# Substitutions in a helical minibinder against a Bradyrhizobium repressor-like protein

The target was the tetracyclin repressor SCO1712-like C-terminal domain-containing protein from Bradyrhizobium, possibly one domain of it: MVEATQADPIVQKIDEEDVAYLAGLVGDALQRIAPKVPIATLTSFSQLTMVLIAAAVRHAITLPPPEGRRSLALFKQILPRDLSAVEQLAGTRARR

The starting design was an 83-residue, three-helix minibinder: GLEELVEAFAKVFFILATDDDGDDDEVEETIEKVFEYYLEIYKERLALRIAASKKGKGDDDVDEELIKILKKQAEILDAIFDA

Predicted starting complex, target first:
Amino acid sequence: MVEATQADPIVQKIDEEDVAYLAGLVGDALQRIAPKVPIATLTSFSQLTMVLIAAAVRHAITLPPPEGRRSLALFKQILPRDLSAVEQLAGTRARR
Amino acid sequence: GLEELVEAFAKVFFILATDDDGDDDEVEETIEKVFEYYLEIYKERLALRIAASKKGKGDDDVDEELIKILKKQAEILDAIFDA
Repeated sequence: MVEATQADPIVQKIDEEDVAYLAGLVGDALQRIAPKVPIATLTSFSQLTMVLIAAAVRHAITLPPPEGRRSLALFKQILPRDLSAVEQLAGTRARR
Repeated sequence: GLEELVEAFAKVFFILATDDDGDDDEVEETIEKVFEYYLEIYKERLALRIAASKKGKGDDDVDEELIKILKKQAEILDAIFDA
């Protein structure tokens, strides 16, 4: 029971800083391949998606490894739906 | 590393944006790579934080508890990643 009962604010802050940095890099890459999507939408979606990935990993390490693996497998099935929503939002916004 | 994570993430987004039928297996494989690269980066940054904690300050008592927590996280990540 490492993380659920002994969450260390220092470790959490380290994770948040790494996620923000990675989200910025991912957002920049997405802008280059999806220039039709508004920059604010890509930025927010990249930040949210990276936060969710980090949270899924953080959650999985609080579980015994077999449960952690199952939890991550479920999240991996969810992730494509989140990424697909960005293109749908871009199409909807372009109609305004 | 970092470049591979960014590239894999962008590839998943590109595949989904092209709306091609029958590419579920490629999306799934690429998502696995996104997690593999993220975990590699996470473990590398944990190791760097551990090393910095040993070298950086003068007071090792607080840094030692942080080091124990970071090492435990790295061990659990290895168990999940290398299953």

The site was broad and mostly helical. Binder helix 1 covered a nonpolar patch around target Leu22, Val26 and Met50. Helix 2 ran from target Pro80 and Lys76, across Ile53 and Val57, to the acidic Asp15, Glu17 and Asp18. Helix 3 lay along target Ile10, Ile61 and Arg69. All structures and effects on binding were computational judgements of a modelled interface, not measurements.

## Trial 1. Positions 17 and 80

Tyrosine in place of Ala17, with valine in place of Ile80, was predicted to be advantageous, and both were kept. The alanine had only grazed target Glu87, whereas the larger tyrosine packed against it and reached Ala34 and Val37. Binder Val80 retained target Ala60, Gly68 and Arg69 while exchanging Ile61 for Leu72. Extra surface buried by the ring may have helped, although neither substitution was tested alone.

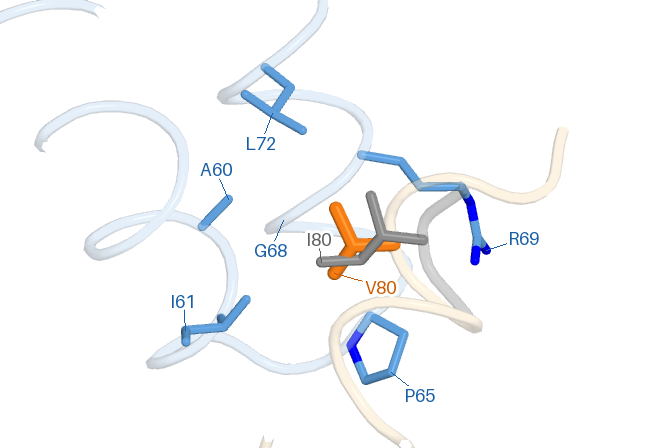
Valine (orange) in place of binder Ile80 (gray), with target residues including Ala60, Ile61, Arg69 and Leu72 (blue). Here and below, any dashes link polar atoms that lie close in one sampled model; the text follows the consensus of the predictions, so the two can differ.

## Trial 2. Positions 5 and 42

Phenylalanine in place of Leu5 and lysine in place of Tyr42 were together predicted to be advantageous and were carried forward. Binder Phe5 kept the contact with target Leu22 and added Met50. Binder Tyr42, initially hydrogen-bonded to target Asp15, had by now only marginal contacts, whereas the lysine formed salt bridges with target Asp15 and Asp18. Either the longer nonpolar reach or the complementary charge could have accounted for the gain.

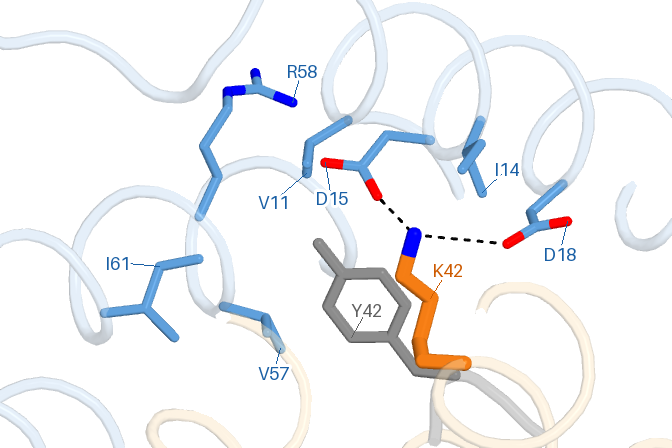
Lysine in place of binder Tyr42, with target residues including Val11, Asp15, Asp18 and Arg58.

## Trial 3. Positions 38 and 42

Histidine in place of both Tyr38 and Lys42 was predicted to be severely damaging, and the pair was discarded. The tyrosine had covered target Leu22, Met50, Ile53 and Val57, and the lysine had paired with Asp15 and Asp18. The variant could not be placed reliably on the target, so its contacts were unknown. Histidine, smaller than tyrosine and mostly uncharged at neutral pH, probably filled one or both roles poorly.

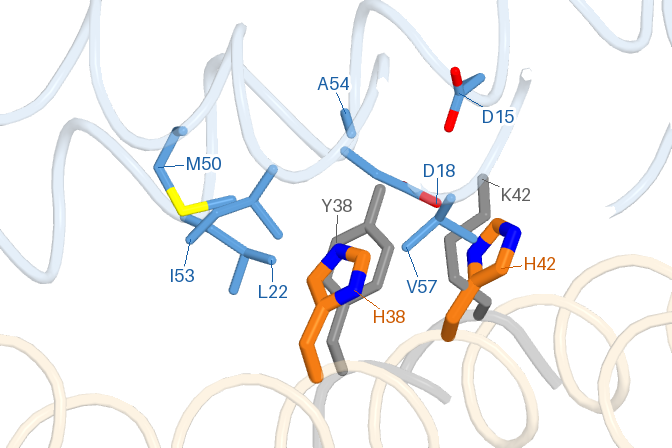
Histidines in place of binder Tyr38 and Lys42, with target residues including Asp15, Asp18, Met50 and Ile53.

## Trial 4. Positions 49 and 77

Lysine in place of Arg49 and methionine in place of Leu77 were predicted to be tolerated, with no clear change, so the best design so far stood. Binder position 49 still touched target Ile14, and position 77 still touched target Ile61. Both substitutions preserved the character of the side chain, consistent with the neutral result.

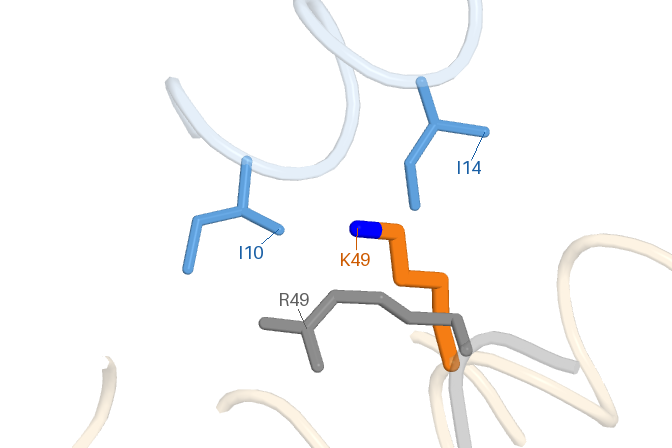
Lysine in place of binder Arg49, with target Ile10 and Ile14.

## Trial 5. Positions 52 and 53

With aspartate in place of Ala52 and leucine in place of Ser53, the predicted effect was advantageous, and both were retained. Neither position made a stable contact with the target before or after. Elsewhere, binder Arg45 gained target Ile14 and binder Arg49 gained Ile10, while binder Phe35 lost Val57. These small shifts did not clearly explain the improvement.

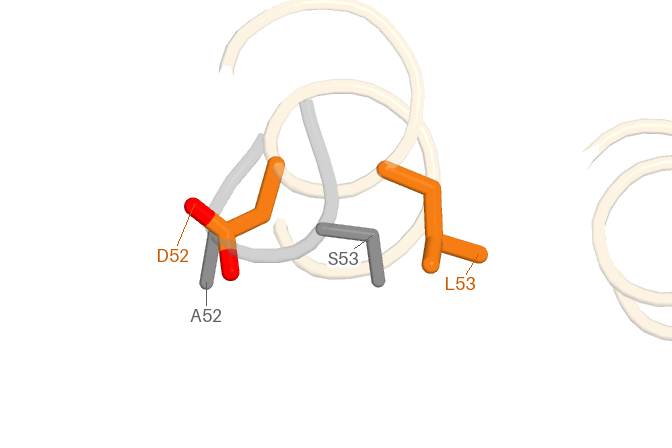
Aspartate and leucine in place of binder Ala52 and Ser53, with no target residue near enough to draw.

## Trial 6. Positions 5 and 32

Serine in place of Phe5, combined with arginine in place of Glu32, was predicted to be highly damaging and was not kept. The small, polar serine lost the ring's contacts with target Leu22 and Met50. The arginine reversed a charge that had formed a salt bridge with target Lys76. Neither new residue engaged the target steadily, and the binder shifted; either loss could have been responsible.

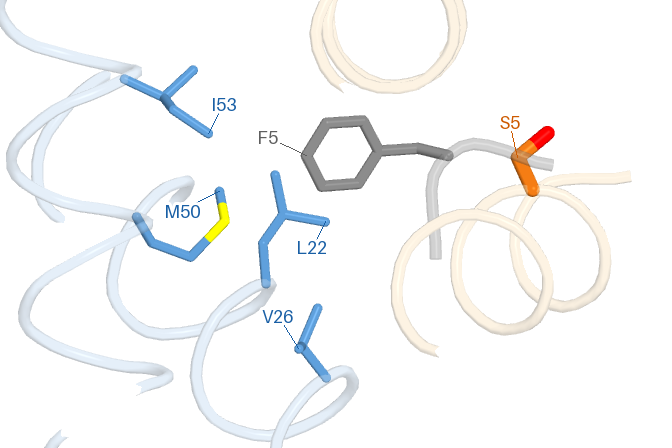
Serine in place of binder Phe5, with target Leu22, Val26, Met50 and Ile53.

## Trial 7. Positions 5 and 45

Methionine in place of Phe5 and leucine in place of Arg45 were predicted to be strongly damaging and were rejected. The methionine reached target Leu22 but not Met50. The leucine still touched target Asp18, but gave up the arginine's salt bridges to Glu17 and Asp18 and its packing against Ile14. A nonpolar side chain was plausibly a poor partner for this acidic patch.

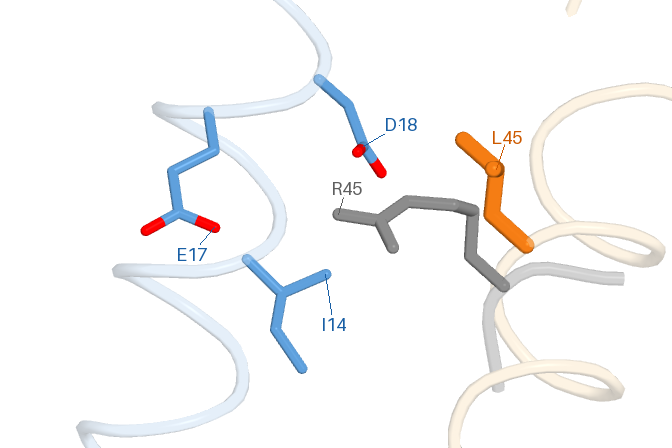
Leucine in place of binder Arg45, with target Ile14, Glu17 and Asp18.

## Trial 8. Positions 2, 31 and 73

Tyrosine in place of Leu2, valine in place of Ile31 and lysine in place of Gln73 were predicted to be advantageous, giving a new best design so far. Binder Tyr2 kept target Tyr21 and Leu22 and added a hydrogen bond to Asp18. Where the glutamine had made only glancing contacts, binder Lys73 formed a salt bridge with target Asp8 and lay against Val11. The shorter binder Val31 kept target Lys76 and Pro80 but lost Leu79. The new polar interactions were the likeliest source of the benefit.

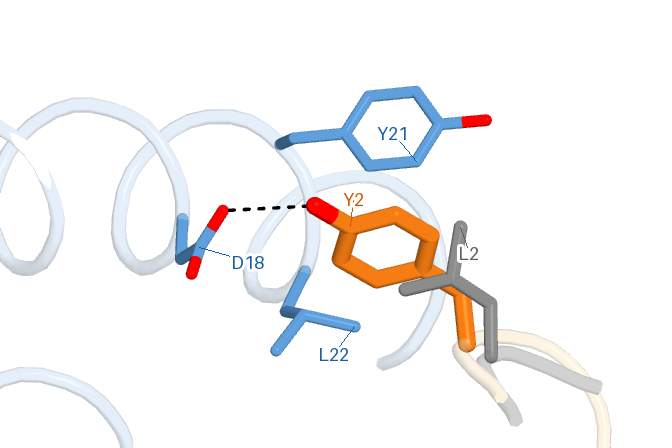
Tyrosine in place of binder Leu2, with target Asp18, Tyr21 and Leu22.

## Trial 9. Positions 5, 10, 16 and 42

This trial put leucine in place of Phe5, tryptophan in place of Ala10, asparagine in place of Leu16 and arginine in place of Lys42. The set was predicted to be severely damaging and was dropped. The binder moved, its Leu5 meeting target Val26 instead of Leu22 and Met50, and its Asn16 losing target Pro80. Binder Trp10 packed against target Leu30, Ile33 and Ala34, and binder Arg42 preserved the lysine's salt bridges, but these apparently did not compensate.

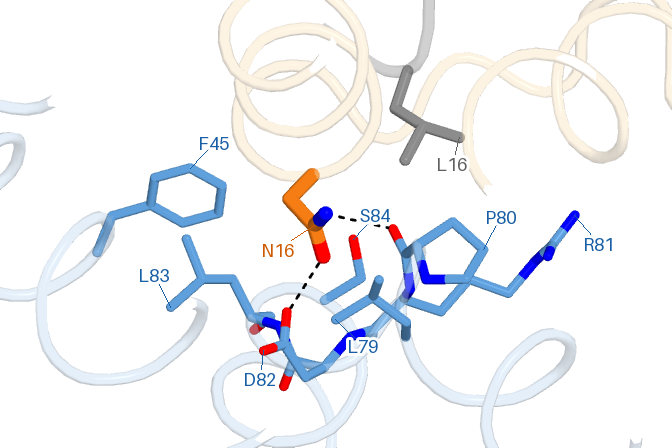
Asparagine in place of binder Leu16, with the old binder laid onto the new pose and target residues including Leu79, Pro80 and Leu83.

## Trial 10. Positions 46, 70 and 80

Methionine in place of Leu46, tryptophan in place of Leu70 and serine in place of Val80 were predicted to be damaging, and none was adopted. The valine had sat against target Ala60, Ile61, Gly68 and Leu72, a patch the serine only skimmed. The tryptophan traded target Ile10 for Val11 and a hydrogen bond to Asp8, while binder position 46 stayed peripheral. Lost nonpolar packing at position 80 was a plausible cause.

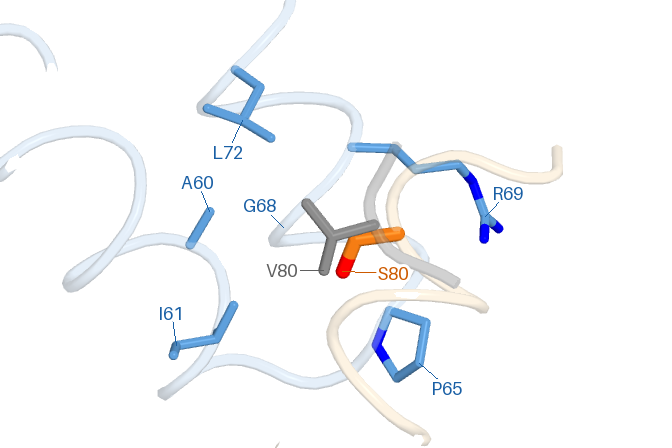
Serine in place of binder Val80, with target residues including Ala60, Ile61, Gly68 and Leu72.

## Trial 11. Positions 35 and 45

Valine in place of Phe35, with tyrosine in place of Arg45, was predicted to be damaging and was set aside. The phenylalanine had spanned target Ile53, Val57, Leu72, Phe75, Lys76 and Leu79; the short valine reached only Leu72 and Lys76. The tyrosine hydrogen-bonded to target Asp15 and packed more widely than the arginine, but lacked its salt bridges to Glu17 and Asp18. Lost reach, lost charge or both may have mattered.

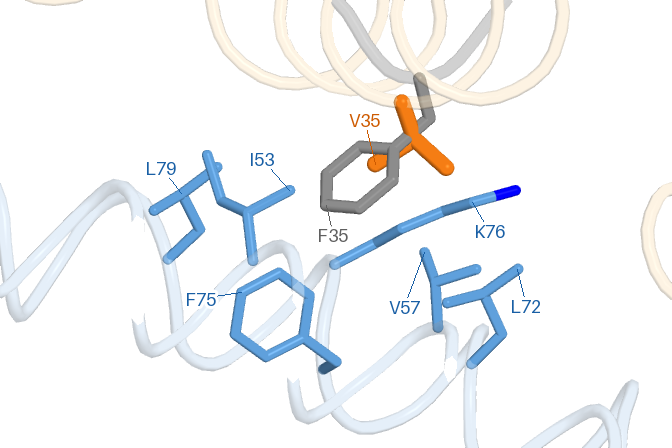
Valine in place of binder Phe35, with target residues including Ile53, Leu72, Phe75 and Lys76.

## Trial 12. Positions 76 and 79

For valine in place of Ile76 and proline in place of Ala79, the predicted effect was damaging, and neither was kept. The contacts offered no explanation: binder Val76 still met target Ile61, and binder Pro79 retained target Pro65 and the backbone hydrogen bond to Arg69. Proline lacks a backbone amide hydrogen and may have strained the end of helix 3.

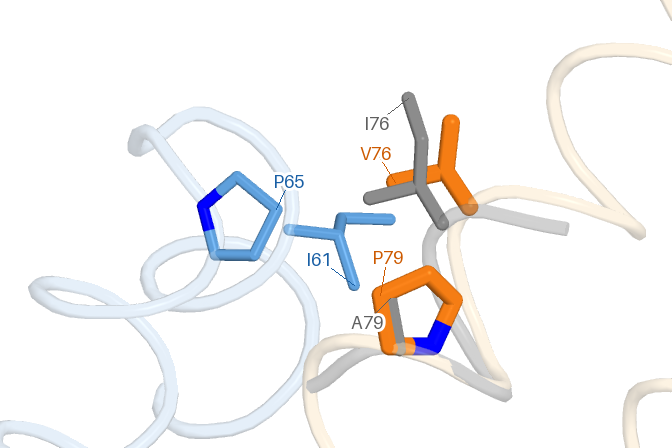
Proline and valine in place of binder Ala79 and Ile76, with target Ile61 and Pro65.

## Trial 13. Positions 5 and 65

Isoleucine in place of Phe5 and tyrosine in place of Glu65 were predicted to be highly damaging, leaving the best design so far unchanged. The isoleucine held target Leu22 but missed Met50, and binder Tyr2 lost its hydrogen bond to target Asp18. Binder position 65, previously without a stable contact, merely brushed target Ala4 and Asp8. This suggested that nonpolar character alone was insufficient at position 5.

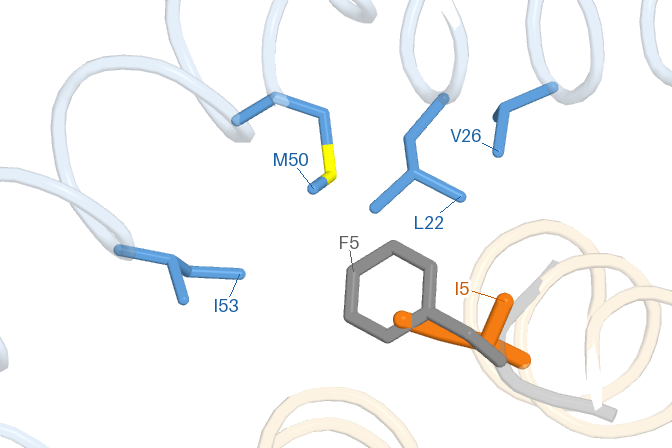
Isoleucine in place of binder Phe5, with target Leu22, Val26, Met50 and Ile53.

## Trial 14. Positions 17, 20, 27 and 77

The substitutions were lysine in place of Tyr17, proline in place of Asp20, alanine in place of Val27 and glycine in place of Leu77. Together they were predicted to be strongly damaging and were discarded. The lysine gained target Ile33 and a salt bridge to Glu87 but lost Ala34. Binder Ala27 no longer held target Pro80, and binder Gly77 scarcely reached Ile61. Position 20, in a binder loop, had no lasting contact either way. Reduced packing, perhaps with a helix loosened by glycine, may have outweighed the new charge pair.

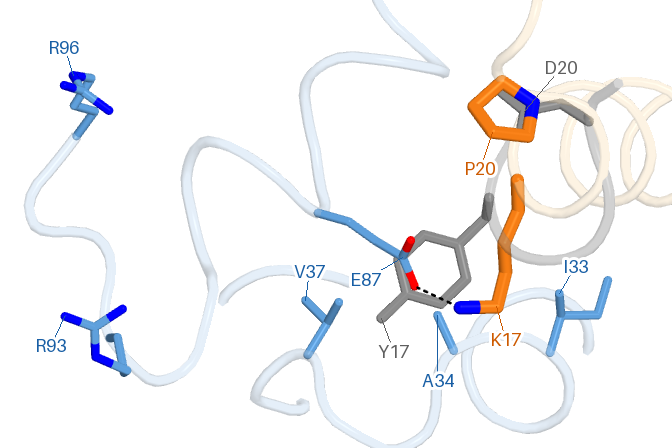
Lysine and proline in place of binder Tyr17 and Asp20, with target residues including Ile33, Ala34, Val37 and Glu87.

## Trial 15. Positions 5 and 46

Lysine in place of Phe5, alongside phenylalanine in place of Leu46, was predicted to be severely damaging and was rejected. Binder position 5 lost target Leu22 and Met50 without finding another partner, position 46 remained marginal, and the binder shifted. Burying a charge in that nonpolar patch was probably unfavorable.

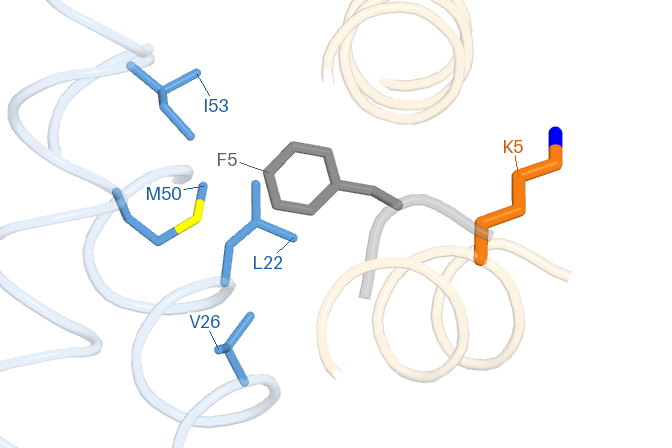
Lysine in place of binder Phe5, with target Leu22, Val26, Met50 and Ile53.

## Trial 16. Positions 35, 49, 63 and 76

This trial put methionine in place of Phe35, alanine in place of Arg49, asparagine in place of Asp63 and serine in place of Ile76. The set was predicted to be advantageous and was kept. Binder Met35 covered less than the ring had but, unlike the earlier valine, still reached target Ile53 and Phe75 as well as Lys76. Binder Ala49 largely withdrew from target Ile10, binder Ser76 kept Ile61, and position 63 still had no regular partner. The contacts did not account for the gain.

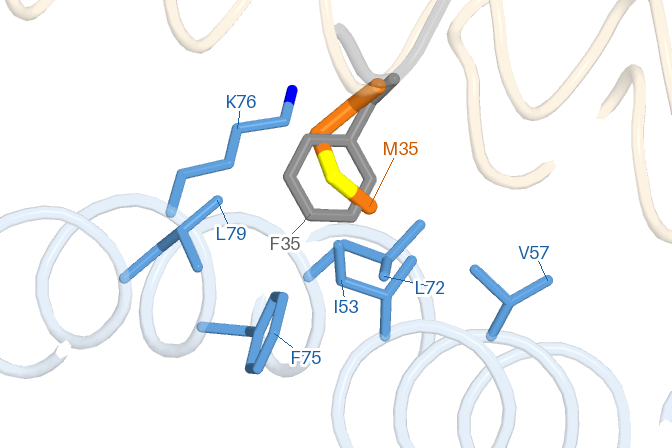
Methionine in place of binder Phe35, with target residues including Ile53, Val57, Phe75 and Lys76.

## The best design and what the target favored

The best design overall combined the substitutions of trials 1, 2, 5, 8 and 16, and was predicted to bind far better than the start, with a confidently modelled interface: GYEEFVEAFAKVFFILYTDDDGDDDEVEETVEKVMEYYLEIKKERLALAIADLKKGKGDDDVNEELIKILKKKAESLDAVFDA

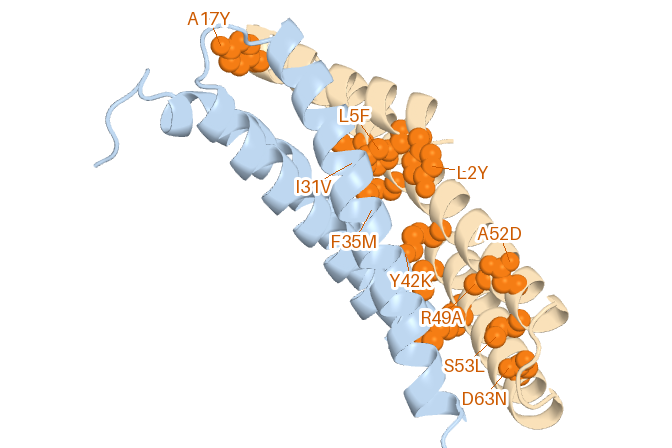
The whole final complex, with the target pale blue, the binder pale orange and side chains that differ from the start as orange spheres.

The predictions favored a nonpolar core in which binder Phe5 spanned target Leu22 and Met50. Every replacement of that ring lost Met50 and fared far worse, although each came with other substitutions. Binder Phe9, Phe13 and Tyr38 extended the core, and position 35 appeared to need a side chain long enough to reach target Ile53 and Phe75, such as phenylalanine or methionine. At the edges, the favored designs had tyrosines at binder positions 2 and 17 and nonpolar residues at 27, 77 and 80.

Around this core, the predictions favored complementary charges: binder Lys42 and Arg45 facing target Asp15, Glu17 and Asp18, binder Lys73 facing target Asp8, and binder Glu32 facing target Lys76. They disfavored designs with uncharged replacements for Lys42 or Arg45, a reversed charge at position 32, histidine at 38, valine at 35, serine at 80, or proline or glycine in helix 3. Because substitutions were always made in groups, these preferences for single positions remained inferences.